The target is a PIN domain nuclease from Pantoea, with the sequence: MTSPVRTRNIFNRYLLDTHYLIWACADSKRLPQACFDLIVDPLNELYFSAASIHEIAIKFALGKPHFTVDPEEILRGLLANGYNELPISSHHTVSLKRLPRDMHGDPFDRLIVAQANMEALTLITDDEKIIRYCSDYIPIKTF

The starting binder is a nanobody, numbered sequentially along its chain: EVQLVESGGGLVQAGGSLRLSCVASGITISGRGMAWYRQPPGNERDWVATIVFKGTRYADSVKGRFTVSRDNAKNTLYLQMNSLEPEDTATYYCWDRLARIWGQGTLVTVSS

Predicted complex (target, then binder):
Amino acid sequence: MTSPVRTRNIFNRYLLDTHYLIWACADSKRLPQACFDLIVDPLNELYFSAASIHEIAIKFALGKPHFTVDPEEILRGLLANGYNELPISSHHTVSLKRLPRDMHGDPFDRLIVAQANMEALTLITDDEKIIRYCSDYIPIKTF
Amino acid sequence: EVQLVESGGGLVQAGGSLRLSCVASGITISGRGMAWYRQPPGNERDWVATIVFKGTRYADSVKGRFTVSRDNAKNTLYLQMNSLEPEDTATYYCWDRLARIWGQGTLVTVSS
């Protein structure tokens, strides 16, 4: 109790967007080495949103020829690899009204940004729209 | 209780090979994110290799020389180390990300 409060940098709690989750879980060569270094650091807490699982499930059900990611397999892999699930609450949904005005379009991205803000997580993404319109709204880590 | 026990370390000459084992109990290792780390004498723990659900990744310093694998029937994670260099001298630790536990380590000494 006499020690200084152990302070984790806010950058130690990361929410990965859907593409980064797929890359990390499937050992994609598209995953930048610097991102992988962050993921393997035992001090970092990793999160995934149920919104990302929803997005994957929709794309899988559509049967697109280049999308072979099974949502059940990726969910099992994320949980087995110690990622924390971030469920979607009504409060997350209500907070969509506070998103930056120009952040519109993909409903999954909007919800992930809202969750990152509300749960005080740093979003890992390379999405140009999110970076352009949300950098003053949430902490963003890109590679 | 989850436990990881490393073995297979020892003294080896440069250019030699060793295979490290990490036997797990209290968990089933199939599909789990697990990794090898090493701590050189007087230094911090460094990442070496990771096995995830569908793949493996290696630190640049060990790529092409080390291979991580697992034997689900024996509940054991392996690190095959070839072309060993003196810089590979370290205590090697097995780590399970989900349980956030470390093994106790096995010492590898590479003599020149």

All structures and binding effects described here are computed rather than measured.

If R to V at position 57, in CDR2, is introduced into the binder, binding is predicted to weaken. The arginine forms a salt bridge with target D27, hydrogen-bonds to the backbone of target L31 and lies against target F36. Valine can supply neither polar interaction, which probably explains the loss, although the variant cannot be placed reliably on the target. The starting design remains the parent sequence.

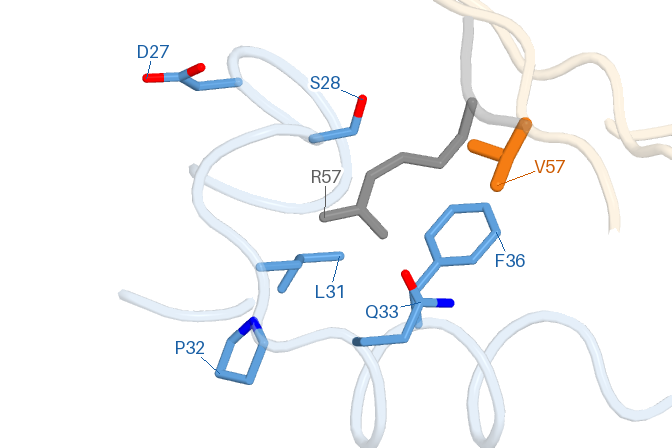
R to V at position 57, with the old side chain in gray, the new one in orange and target residues, including D27, L31 and F36, in blue. Each close-up shows one of several predicted models, with close polar atoms joined by dashes; the discussion ignores those that don't recur across predictions.

What R to H at position 32 (CDR1) and L to R at position 98 (CDR3) produce is tighter predicted binding. Position 32 only grazes the target with either residue. R98 keeps the leucine's contact with target A80 and adds a hydrogen bond to the backbone of target L79, as suits a long side chain with a polar tip. Binder G33 also gains a main-chain hydrogen bond with target A80, and binder R100 bonds to the backbone of target G82. Both replacements are carried forward, their separate contributions unknown.

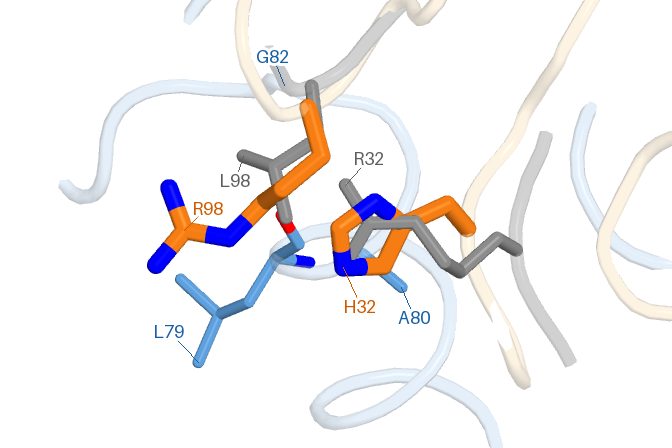
R to H at position 32 and L to R at position 98, with target L79, A80 and G82.

The variant with V to P at position 52, in CDR2, is computed to stabilize binding. Both residues merely brush target N81, but binder F53 now rests against target R76, and binder R97 hydrogen-bonds to N81. Proline restricts the backbone, so it may act indirectly through the shape of the loop. P52 enters the parent sequence.

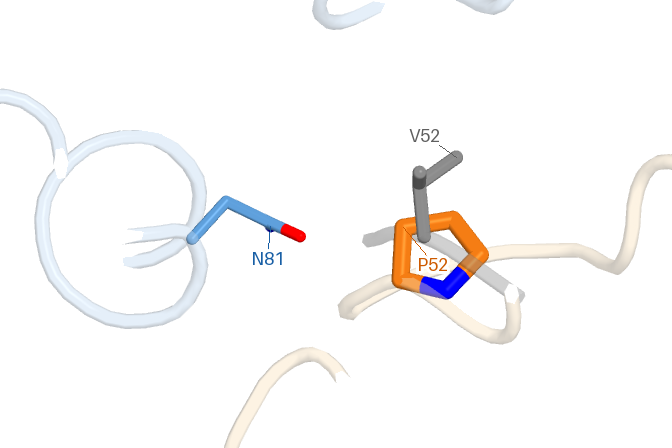
V to P at position 52, beside target N81.

With R to L at position 97 and R to S at position 100, both in CDR3, predicted binding weakens sharply. In the parent sequence, R97 lies against target N81 and hydrogen-bonds to it, whereas R100 by now has no persistent contact. The variant gives no dependable pose. Losing the hydrogen bond, the positive charges or both could be responsible, and neither replacement is kept.

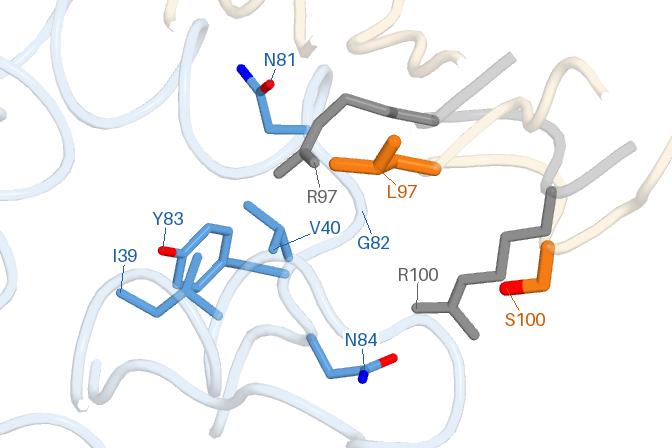
R to L at position 97 and R to S at position 100, with target residues including V40, N81 and G82.

With P to Q at position 52 and F to L at position 53, the binder is expected to bind much less avidly. Q52 skims target A24, D27 and N81, while L53 loses the phenylalanine's packing against target R76 and G77. New contacts from binder T50 to target F36, and from binder R57 to the target backbone at S28 and L31, do not compensate. CDR2 may sit differently without its proline and aromatic ring. The parent sequence stands.

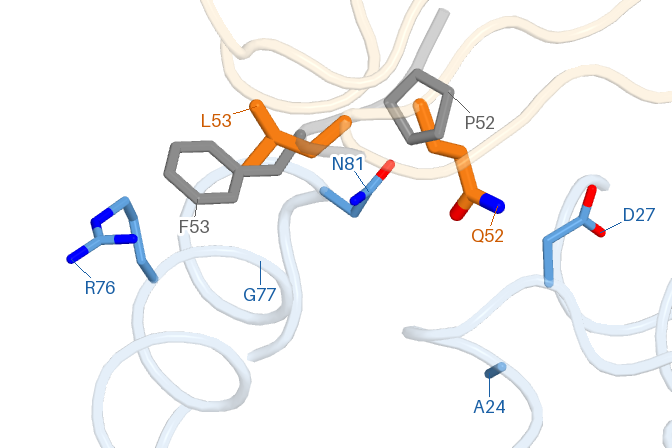
P to Q at position 52 and F to L at position 53, with target A24, D27, R76, G77 and N81.

For binding to the target, R to S at position 57 with R to Q at position 100 is predicted to be very harmful. No reliable complex emerges, but serine is presumably too short to preserve the salt bridge to target D27 or the packing on target F36. Glutamine also removes a CDR3 charge, though one without a steady partner. The variant is discarded.

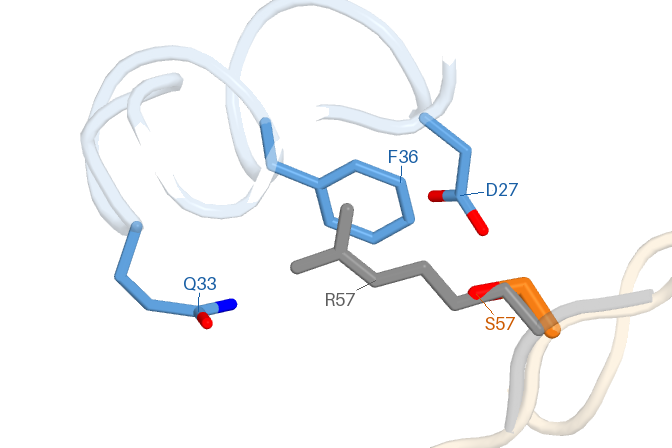
R to S at position 57, laid onto the parent's pose near target D27, Q33 and F36.

If G to S at position 33 (CDR1) and F to N at position 53 are introduced, binding is predicted to weaken greatly. G33 pairs its backbone with that of target A80, a close approach that a side chain might obstruct. Asparagine, meanwhile, offers target R76 and G77 little of the phenylalanine's nonpolar surface. The variant's placement is too uncertain to confirm either explanation, and it is not retained.

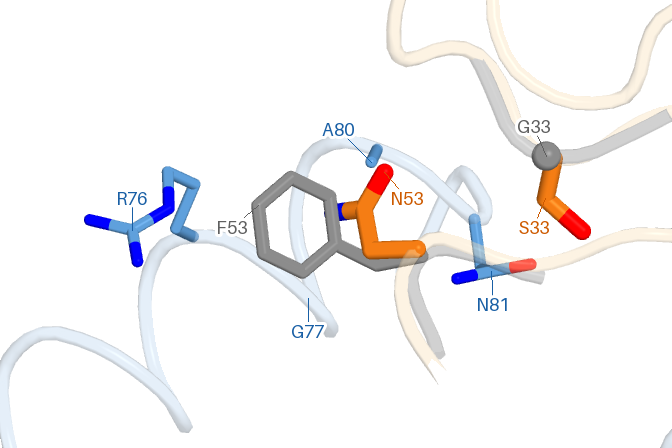
G to S at position 33 and F to N at position 53, laid onto the parent's pose near target R76, G77, A80 and N81.

What R to N at position 100 produces on its own is much weaker modelled binding. The contacts do not explain this, since R100 has no stable partner and the variant has no trustworthy pose. Length or positive charge may matter here, which would also fit the serine and glutamine variants. The parent sequence is unchanged.

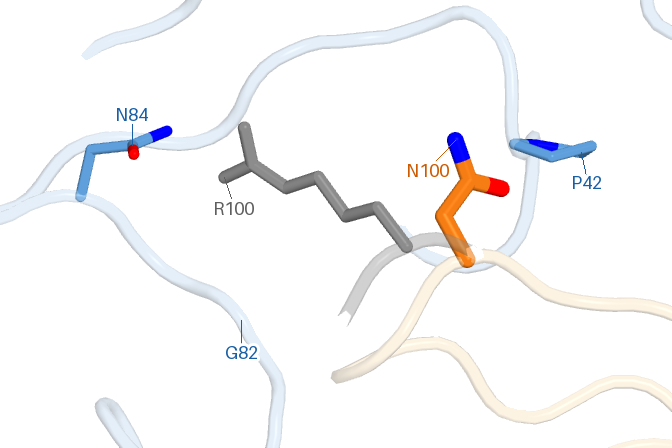
R to N at position 100, with target P42, G82 and N84.

The variant combining F to V at position 53 with R to K at position 100 is computed to stabilize binding. Valine gives up the packing on target R76 and G77 and only brushes target A80 and N81. Lysine keeps the positive charge while settling against target G82 and hydrogen-bonding to its backbone. The contacts point toward lysine, but the pair cannot be separated, and both are carried forward.

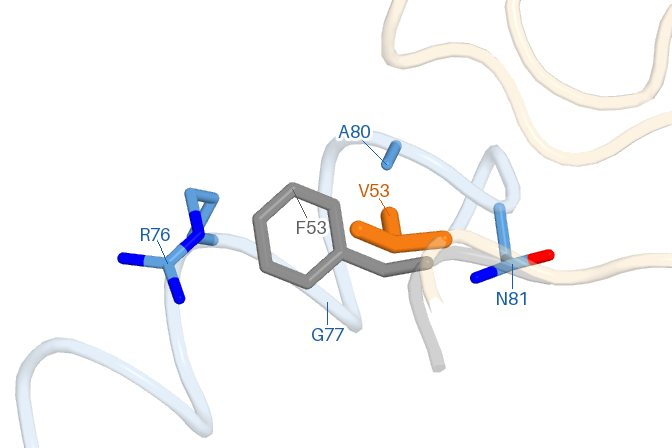
F to V at position 53, with target R76, G77, A80 and N81.

With T to D at position 50 and V to L at position 53, both in CDR2, predicted binding improves. Position 50 scarcely meets target V40 before or after, whereas the longer leucine packs against target R76 and A80. The backbone of binder P52 gains a hydrogen bond to target N81 as binder R97 loses its own, and binder R98 comes to rest on target L79. Leucine made no steady contact when it accompanied Q52, so its value appears to depend on its surroundings. Both replacements join the parent sequence.

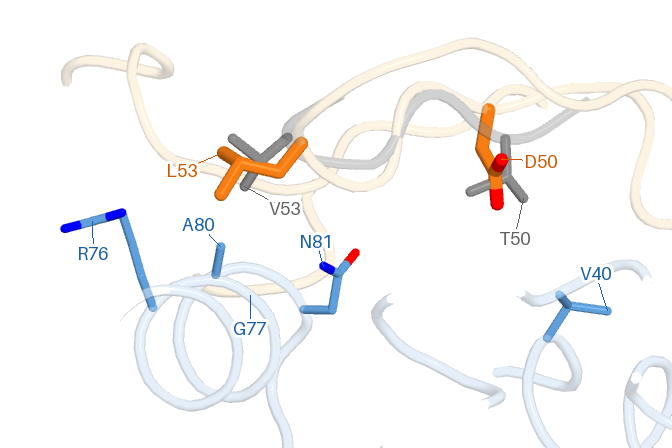
T to D at position 50 and V to L at position 53, with target residues including V40, R76 and A80.

With G to E at position 33 and P to Q at position 52, the binder is expected to bind far less avidly. Both original residues hydrogen-bond through their backbones, G33 to target A80 and P52 to target N81. Larger side chains and altered backbone preferences could disturb that geometry, though there is no reliable structure to show it. Neither replacement is adopted.

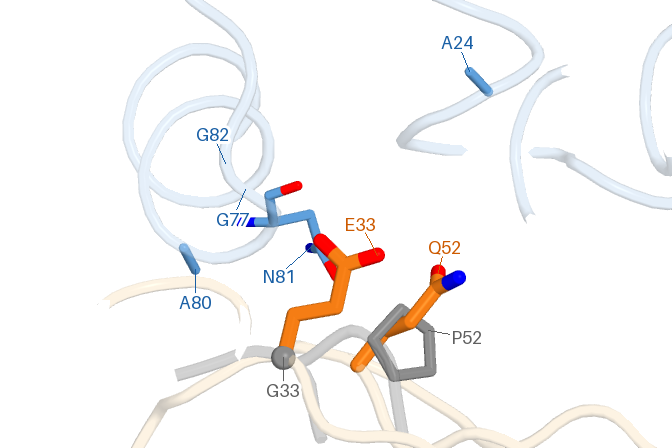
G to E at position 33 and P to Q at position 52, laid onto the parent's pose near target residues including A80 and N81.

For binding to the target, L to F at position 53 with K to R at position 100 is predicted to be harmful. Phenylalanine keeps contact with target R76 but trades target A80 for G77. Arginine keeps the hydrogen bond to target G82 but no longer packs there. Binder K54 gains a salt bridge with target E73, which suggests that close fit around A80 and G82 is worth more than this charge pair. The parent sequence retains L53 and K100.

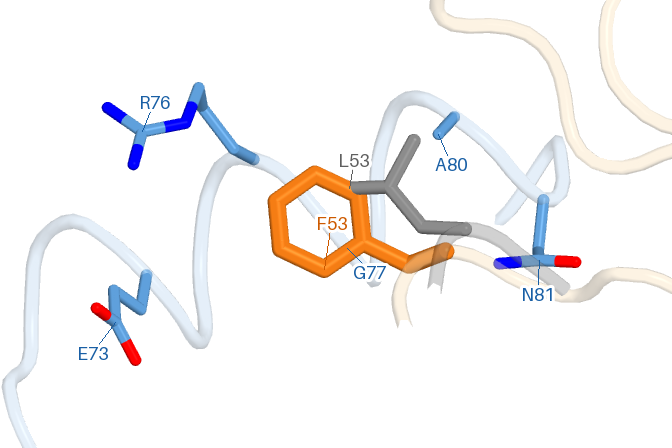
L to F at position 53, with target E73, R76, G77, A80 and N81.

If G to S at position 33 and R to Q at position 97 are introduced, modelled binding weakens severely. Serine may crowd the backbone pairing with target A80, and the shorter, neutral glutamine may cover target N81 less well than arginine. The pose is unresolved and the cause remains open. The variant is set aside.

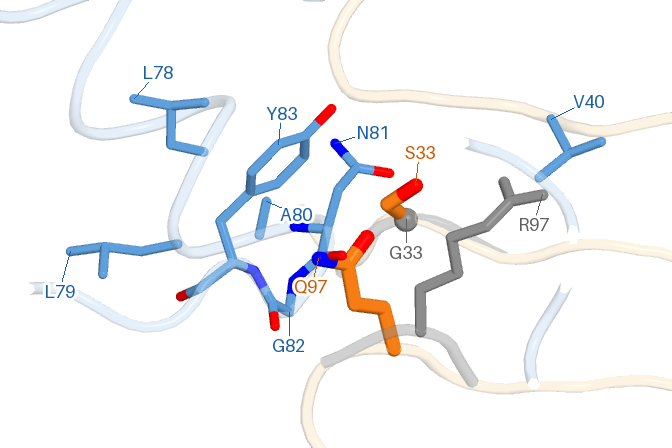
G to S at position 33 and R to Q at position 97, laid onto the parent's pose near target residues including V40, A80 and N81.

What P to E at position 52 and K to R at position 100 produce is far weaker predicted binding. In place of the proline's backbone bond, E52 hydrogen-bonds to target N81 and lies against it. R100 leaves target G82 for the backbone of target P42, and binder R98 bonds to the backbone of target L79. These contacts do not readily explain so large a loss, though giving up the proline's rigidity or the G82 contact may contribute. The parent sequence is kept.

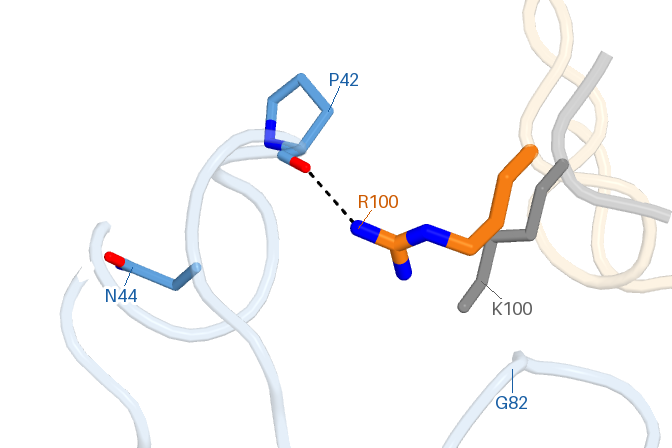
K to R at position 100, with target P42, N44 and G82.

The variant with G to L at position 33 and L to I at position 53 is computed to be strongly destabilizing for binding. It has no well-defined pose. Leucine adds considerable bulk where the glycine meets target A80, and isoleucine, branching nearer the backbone, may not reproduce the fit of L53 against target R76 and A80. Neither is carried forward.

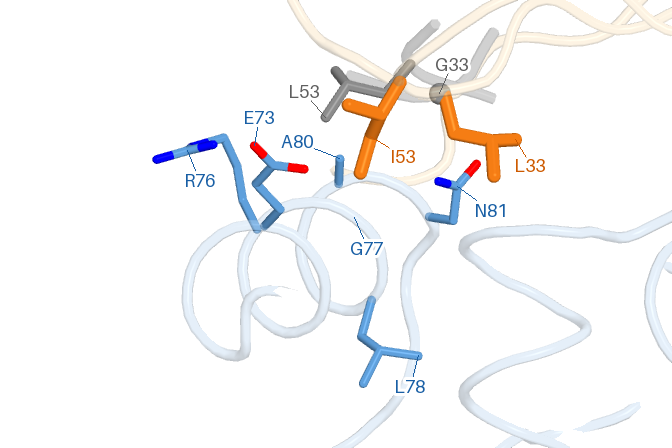
G to L at position 33 and L to I at position 53, laid onto the parent's pose near target residues including R76, A80 and N81.

With H to E at position 32, predicted binding weakens greatly. Histidine only grazes target A80, whereas glutamate forms a salt bridge with target R76. However, binder G33 loses its backbone bond to A80, binder L53 moves from R76 and A80 to target E73, and binder R57 picks up target A24 and S28. The new charge pair seems to draw the binder out of a better arrangement, and H32 stays.

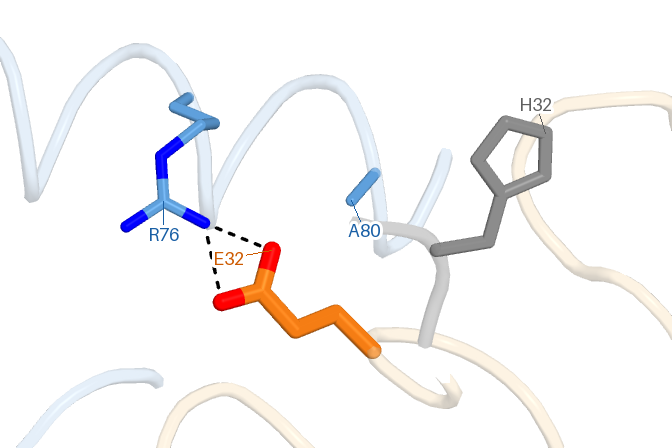
H to E at position 32, with the parent binder laid onto the new pose near target R76 and A80.

The best design overall carries H32, D50, P52, L53, R98 and K100. Its interface is modelled with confidence, and it is predicted to bind far better than the starting nanobody. Its sequence is: EVQLVESGGGLVQAGGSLRLSCVASGITISGHGMAWYRQPPGNERDWVADIPLKGTRYADSVKGRFTVSRDNAKNTLYLQMNSLEPEDTATYYCWDRRAKIWGQGTLVTVSS

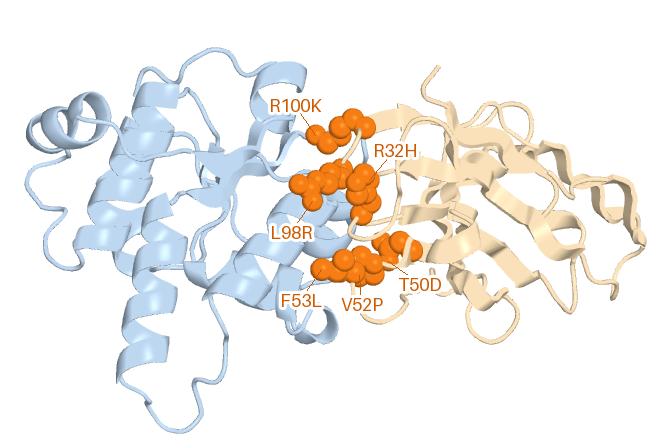
The whole final complex, with the target in pale blue, the binder in pale orange and side chains that differ from the start as orange spheres.

The predictions favor a binder that fits closely around the target helix from R76 to N81 and the following loop residue, G82, relying largely on packing and backbone hydrogen bonds. In the binder, they favor glycine at 33 against target A80, proline at 52 beside target N81, and leucine at 53 across target R76 and A80. In CDR3 they favor long, positive side chains: R97 on target N81, R98 on target L79 and A80, and K100 on target G82. Most of these preferences come from paired replacements and are best read as a set.

A second, nonpolar target patch of F36, V40 and P42 is covered by binder R57 and by the framework aromatics Y37, W47 and W102, together with W95 of CDR3. These aromatics are never varied, so only their contacts support their role.

The predictions argue against shortening binder residue 57 or placing a short, neutral residue at 100, and every variant that replaces G33, P52 or R97 fares much worse, although always alongside another change. They also disfavor glutamate at 32: an added salt bridge appears to be a poor exchange for the close fit around target A80.